# A nanobody against a bacterial Tat signal sequence protein

The target is a bacterial protein annotated as carrying a Tat (twin-arginine translocation) pathway signal sequence, and the chain shown may be just one domain of it.

Target sequence: MERRHFIKRAGAAVALAGVGGGVLAACSPPASNQENSQTSETQETSPSMQNNEVIAHYVLFWLNDGLSEQEVNDFTGFFEELKTIPGIKSLHYGRAAATHQRDVVDNSFTYNLLVYFDSMDEINVYETHPIHLAAIEKYSKFWNKVVVHDSVLKQAVV

The binder is a nanobody of 115 residues, numbered sequentially rather than by an antibody scheme.

Starting design: EVQLVESGGGLVQAGESLRLSCAASGSNLSDYAVGWYRQPPGKQREGVAAILTSGRTGYAESVKGRFAISKANAKNTVYLQMNSLRPEDTAVYYCKVFEISKDYWGQGTQVTVSS

Backbone model:
Amino acid sequence: MERRHFIKRAGAAVALAGVGGGVLAACSPPASNQENSQTSETQETSPSMQNNEVIAHYVLFWLNDGLSEQEVNDFTGFFEELKTIPGIKSLHYGRAAATHQRDVVDNSFTYNLLVYFDSMDEINVYETHPIHLAAIEKYSKFWNKVVVHDSVLKQAVV
Amino acid sequence: EVQLVESGGGLVQAGESLRLSCAASGSNLSDYAVGWYRQPPGKQREGVAAILTSGRTGYAESVKGRFAISKANAKNTVYLQMNSLRPEDTAVYYCKVFEISKDYWGQGTQVTVSS
């Protein structure tokens, strides 16, 4: 068996309570979100959203140093798996843009992911979906850091 | 070189059960997550269940409580027990192995649920 099997088994088995090898879904993937769901799972767990609002699930990935260019490109298979999950309004992913460097610009990530959902229920289904769980187990060995920002967006009139 | 063969599909009445099997060769299924997907007529393929290397399972909301995924490592086979079948479960069912270098899919097995 290859080193990949050892790493995959160790990552998955030692991991992590569920969502992912290290990190997925969050820097602290489970606790705060799931406890909120548990304590408020009755009619109060679904906060009211306005019709013009969406949930943005924005994720930054730092892949391991030492990956080959092919392995970095192969990581996009993770996003191609995620896009098959029902309930996604839109999904985009990519690399840092070569915009002008400024002190407030942090383009150190390898890939980002931006997923839109119409409701809290849909992002909750996404996070526990079997394909999400399986994809995390497969791909989590590729990254060493993940940062997640979840927000409710309103459309600004232009 | 991994090969996957699904079996156990067929025509059944609503409310009945089927058990699908996914037998693998060329890879040890205990080393990888395995998923079941389905493609309903005229629709995109969708994931329905997965079993992780730890044995943890997950289900799509539409099948939770009715479907159960399991594996028999000694037979290198993953099963999908499908209970309380509905016409909406009609699809071609595929298994998939989440292997690092390449995803492997079976050929599919047809499940048709009549009302």

The site is mostly helical. It takes in the target's E81 and a stretch from V125 to F142, where the nonpolar P130, I131, L133, A134 and A135 precede the charged E137, K138 and K141. Every structure and every effect on binding here is a computer prediction, not a measurement.

The nanobody starts with A33 of CDR1 against the target's A134, while framework residue Y37 touches I131 and hydrogen-bonds to E81. CDR2 lies along P130, L133, A134 and E137. CDR3 reaches from E81 to F142, with salt bridges from its K96 to E81 and its D103 to K138. Replacements are always in the binder, and each mutant is built on, and compared with, the best design so far.

## CDR3 and the flank of CDR2

What happens if F98M and I100V are made together in CDR3? The mutant is predicted to bind far more weakly. The binder's F98 lies against the target's E81, A134, A135 and K138, and I100 rests on K141 and F142. With a flexible chain in place of the ring and a shorter side chain at 100, no reliable bound arrangement emerges. Lost nonpolar surface is a plausible cause, though either replacement could be responsible.

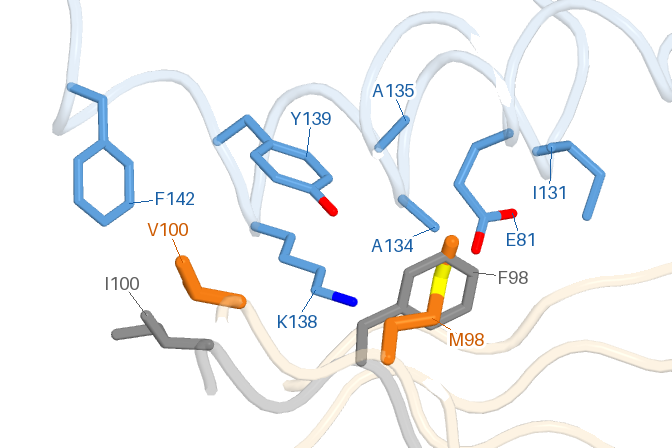
F98M and I100V near the target's E81, A134, K138 and F142, with old side chains gray, new ones orange and target residues blue. Here and below, any dashes link polar atoms that lie close in one sampled model; the description keeps to bonds found in a majority of the models.

How about T57S with Y59F, which trim a methyl and a hydroxyl from CDR2? The pair is predicted to be highly advantageous. Yet neither threonine nor serine at 57 holds a steady contact, and either ring at 59 only grazes the target's P130. The nanobody shifts on the target, so the effect may be indirect, but the contacts do not explain it. Both replacements are carried forward.

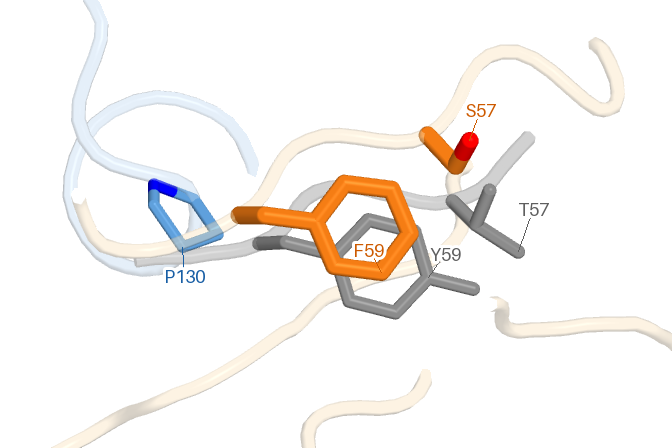
Y59F and T57S, shown with the target's P130.

Can CDR2 take T53I while CDR3 takes F98P? This combination is predicted to impair binding severely. The binder's T53 nestles against the target's E137 and hydrogen-bonds to it through both backbone and side chain. Isoleucine has no hydroxyl to offer, while proline at 98 removes the aromatic ring and constrains the backbone. Either could be why the mutant has no dependable placement on the target.

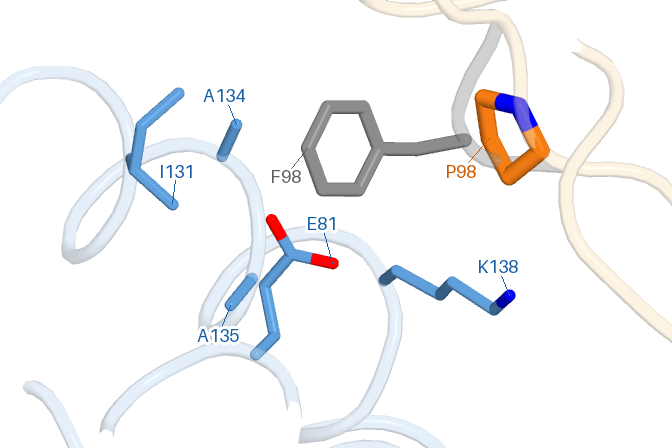
F98P laid onto the earlier design's pose, near the target's E81, I131, A134, A135 and K138.

## Around the target's L133, A134 and E137

What does an aromatic ring do in CDR2, with L52Y? It is predicted to be deleterious. The binder's L52 touches the target's L133, A134 and E137. Tyrosine keeps L133 and A134 and adds a hydrogen bond to the backbone of P130, but gives up E137. The larger ring may suit this spot less well, and a new hydrogen bond is no guarantee of a gain.

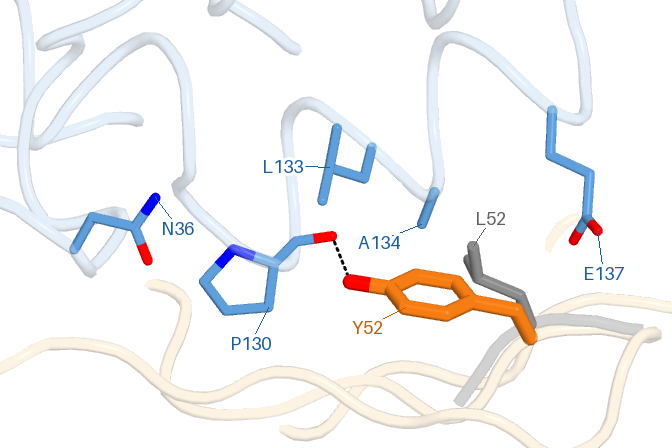
L52Y among the target's P130, L133, A134 and E137.

Suppose F59Y restores the original tyrosine and F98V comes with it? The mutant is predicted to bind much more weakly. No convincing complex forms, so both the glancing contact of F59 with the target's P130 and the broad contact of F98 go unreplaced. Valine is probably too short to span E81 to K138, but the reversal at 59 may also cost something.

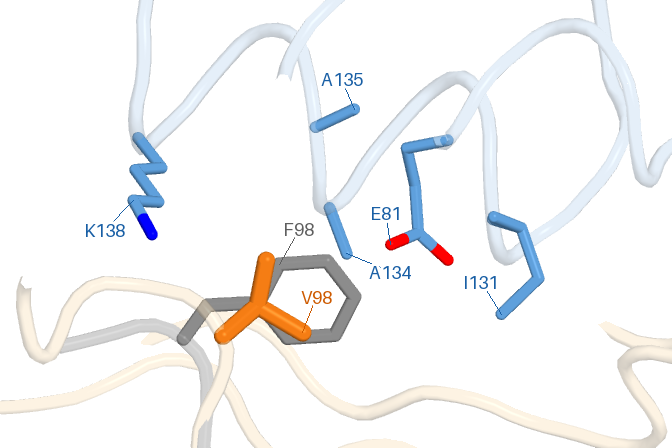
F98V laid onto the earlier design's pose, with the target's E81, I131, A134, A135 and K138.

What follows from A33V alone, in CDR1? It is predicted to be very damaging. The binder's A33 sits directly against the target's A134, and with valine the nanobody finds no settled position. Two facing alanines allow a close approach, which valine's extra methyl groups probably obstruct.

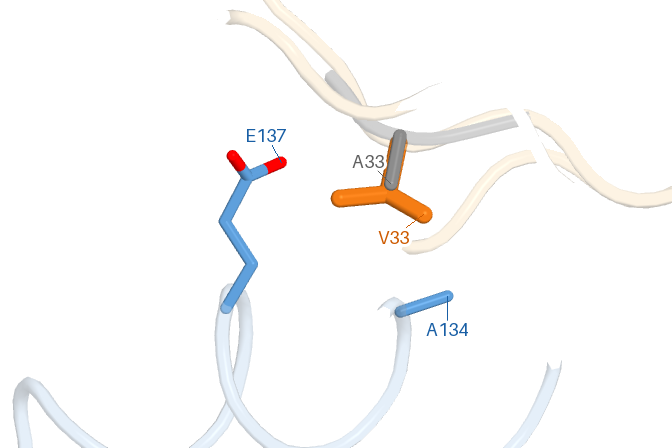
A33V laid onto the earlier design's pose, beside the target's A134 and E137.

Does it matter where the side chain branches, as in L52I? This replacement is predicted to improve binding. Isoleucine stays against the target's L133 and E137 but leaves A134, and the binder's F98 no longer rests on E81. Those losses do not account for a gain. Perhaps branching nearer the backbone fits better or steadies the loop. I52 joins the best design so far.

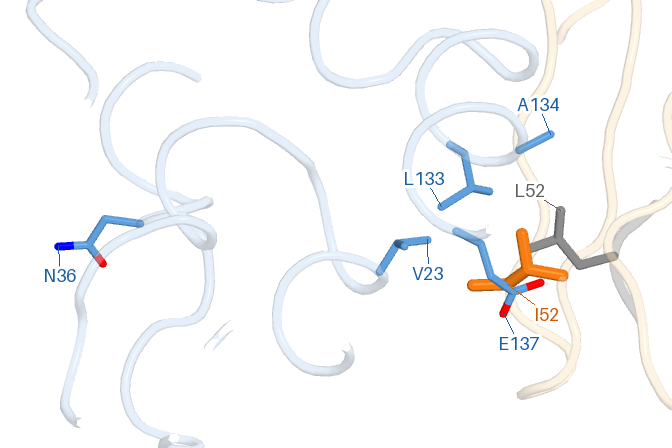
L52I with the target's L133, A134 and E137.

## Both sides of the E137–K138 ridge

What if T53A is combined with F98L? The predicted effect is strongly deleterious, and the complex cannot be modelled with confidence. Alanine lacks the hydroxyl that T53 offers the target's E137. Leucine remains hydrophobic but lacks the flat face that F98 lays over A134, A135 and K138. The two effects cannot be separated here.

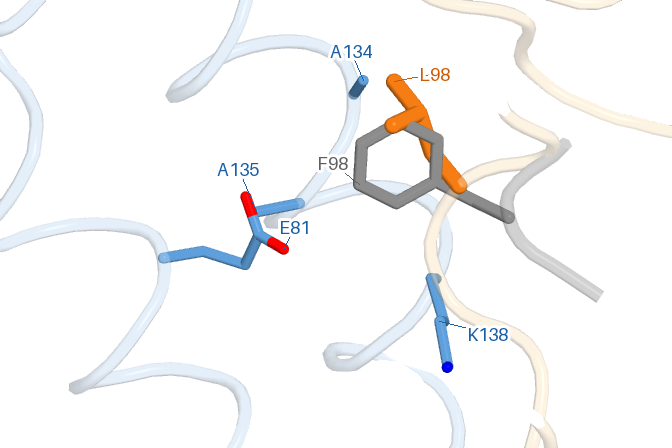
F98L laid onto the earlier design's pose, near the target's E81, A134, A135 and K138.

How does S57D fare alongside F98M? Together they are predicted to impair binding greatly. Aspartate at 57, like serine, merely brushes the target's L133, while methionine at 98 retains A134 and K138 but loses A135. A thinner contact at 98 would fit both methionine mutants, although a new charge beside nonpolar L133 could contribute too.

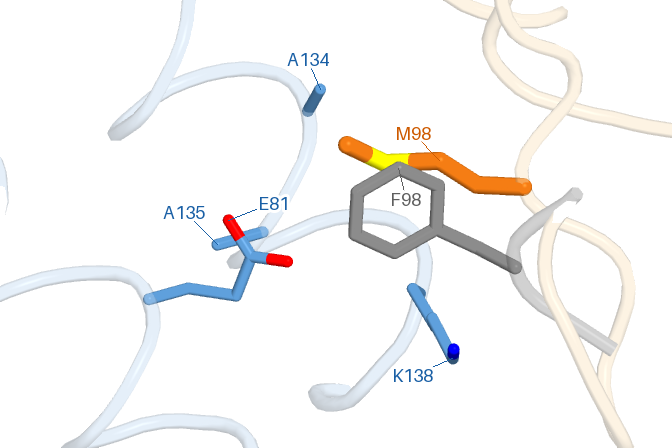
F98M against the target's E81, A134, A135 and K138.

What comes of G58S in CDR2 with the charge reversal D103K in CDR3? The mutant is predicted to bind far more weakly. The binder's G58 skims the target's T128, P130 and L133, and D103 forms a salt bridge with K138 while lying near the like-charged E81. Lysine might suit E81, but it would repel K138, and serine could crowd the spot that glycine occupies. No trustworthy bound structure is available to tell these possibilities apart.

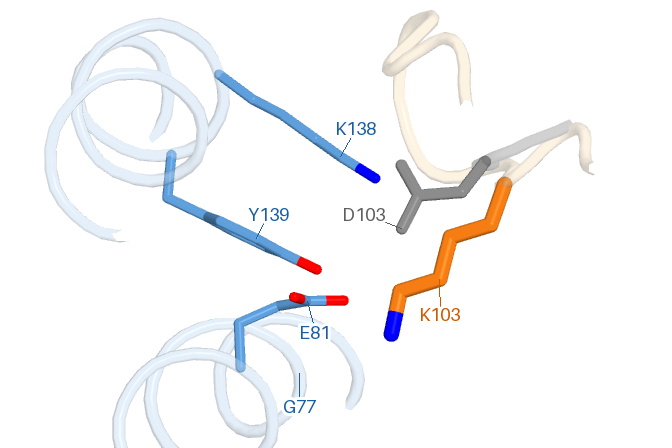
D103K laid onto the earlier design's pose, with the target's G77, E81, K138 and Y139.

Can position 52 be small and polar, as in I52S? This is predicted to be highly damaging. Isoleucine lies against the target's L133 and E137, whereas the serine mutant has no clear docking position. Taken with leucine and tyrosine, this suggests that the spot needs a medium-sized aliphatic side chain.

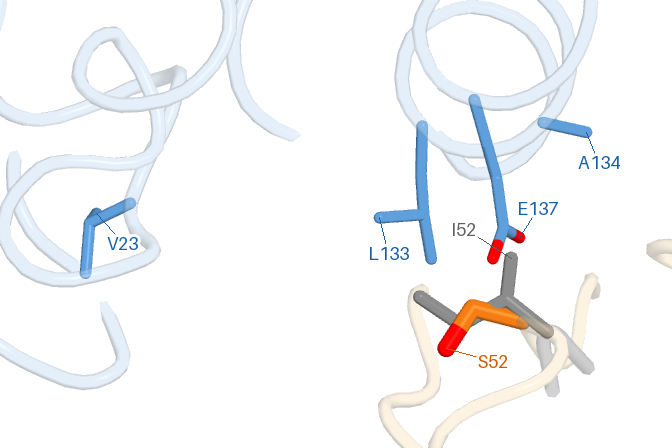
I52S near the target's L133, A134 and E137.

What does F98A do on its own? It is predicted to impair binding sharply. Alanine still touches the target's K138 but loses A134 and A135, and the binder's Y37 comes away from I131. The binder gains a hydrogen bond from K64 to T128 and a contact from I100 to F142, apparently without compensating. With no second replacement involved, this is direct evidence that the predictions depend on the side chain at 98.

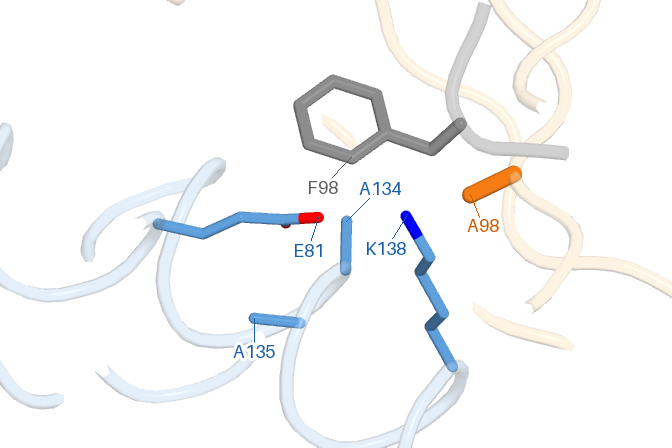
F98A with the target's E81, A134, A135 and K138.

And if D103L simply removes the charge at 103? The mutant is predicted to bind much more weakly, with no credible arrangement on the target. Leucine ends any repulsion from the target's E81, but also the salt bridge to K138. The bridge seems to be worth more than the repulsion costs, which would fit the lysine mutant too.

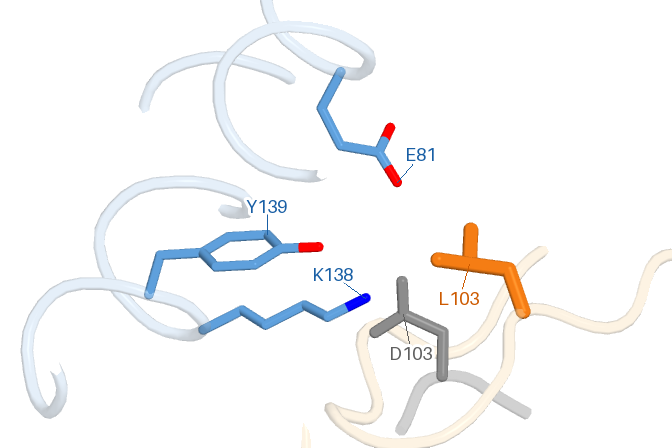
D103L near the target's E81, K138 and Y139.

## The CDR1 contact, the E81 side and the rim

Does A33V behave differently now that I52 is present? Once again it is predicted to be severely deleterious. In this design the binder's A33 both touches the target's A134 and hydrogen-bonds to E137 through its backbone. Valine again leaves the placement uncertain. The same result in two backgrounds supports the idea that there is little room here.

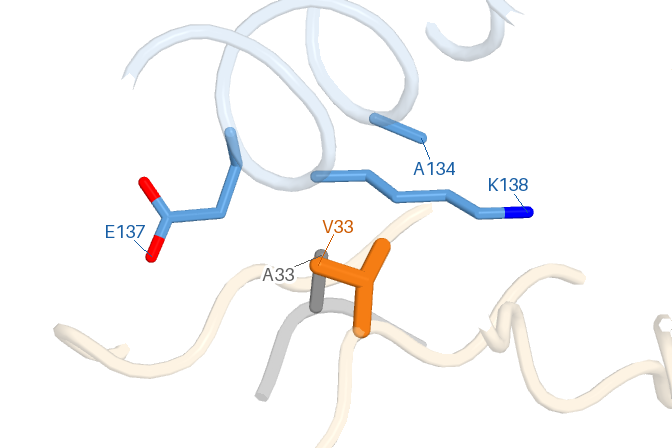
A33V beside the target's A134, E137 and K138.

What about F98W together with K102Q in CDR3? This mutant is predicted to bind more tightly. Tryptophan loses the target's A135 but stays on A134 and K138, and it adds a hydrogen bond to E81, which its ring NH can donate and phenylalanine cannot. Glutamine at 102 makes only the faint contact with K138 that lysine did, though it removes a positive charge near that residue. Either change could help, and both are kept.

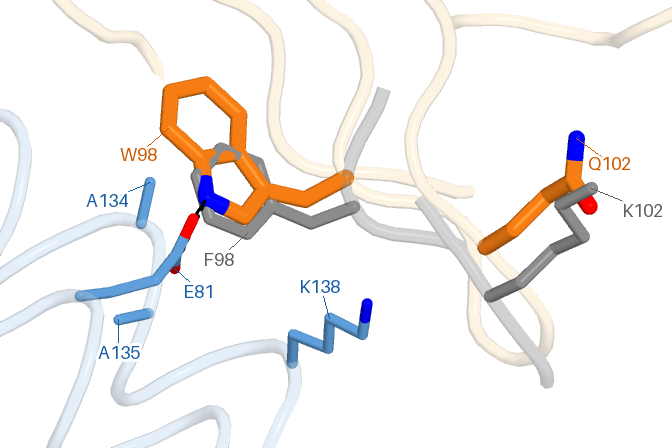
F98W and K102Q with the target's E81, A134, A135 and K138.

How does the edge of CDR2 respond to S57V? The replacement is predicted to be neutral. Serine and valine alike barely reach the target's L133, so the added nonpolar surface probably has little to rest on. The best design so far keeps S57.

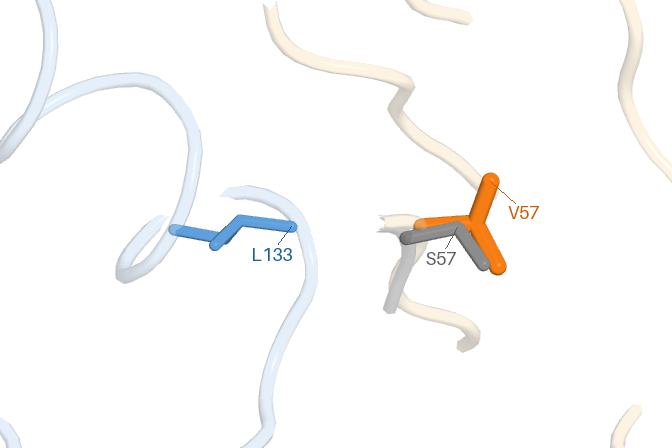
S57V next to the target's L133.

## The whole interface

The best design overall carries L52I, T57S, Y59F, F98W and K102Q. It is predicted to bind far more tightly than the starting nanobody, and its interface is modelled with confidence.

Final design: EVQLVESGGGLVQAGESLRLSCAASGSNLSDYAVGWYRQPPGKQREGVAAIITSGRSGFAESVKGRFAISKANAKNTVYLQMNSLRPEDTAVYYCKVWEISQDYWGQGTQVTVSS

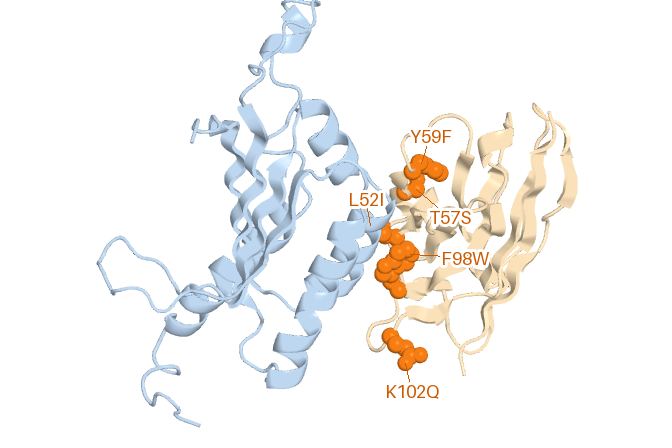
The whole final complex, with the target pale blue, the binder pale orange and the side chains that differ from the start as orange spheres.

The predictions favor a binder that fits closely over the target's L133 and A134 while meeting the charges of E81, E137 and K138. That means a small alanine at binder position 33, a medium-sized aliphatic residue at 52, with isoleucine the best tried, and a large aromatic ring at 98. Tryptophan there can also hydrogen-bond to E81, though it was tried only with K102Q. They favor keeping aspartate at 103 opposite K138, and they are consistent with keeping T53 for E137, although that position was never changed alone.

The binder's Y37, A50, K96, E99 and I100 complete the modelled interface, but none was tested individually. At the rim, S57 and F59 are favored as a pair for reasons the contacts leave open, and valine is tolerated at 57. The predictions argue against added bulk at 33, serine or tyrosine at 52, giving up the ring at 98, and losing the negative charge at 103.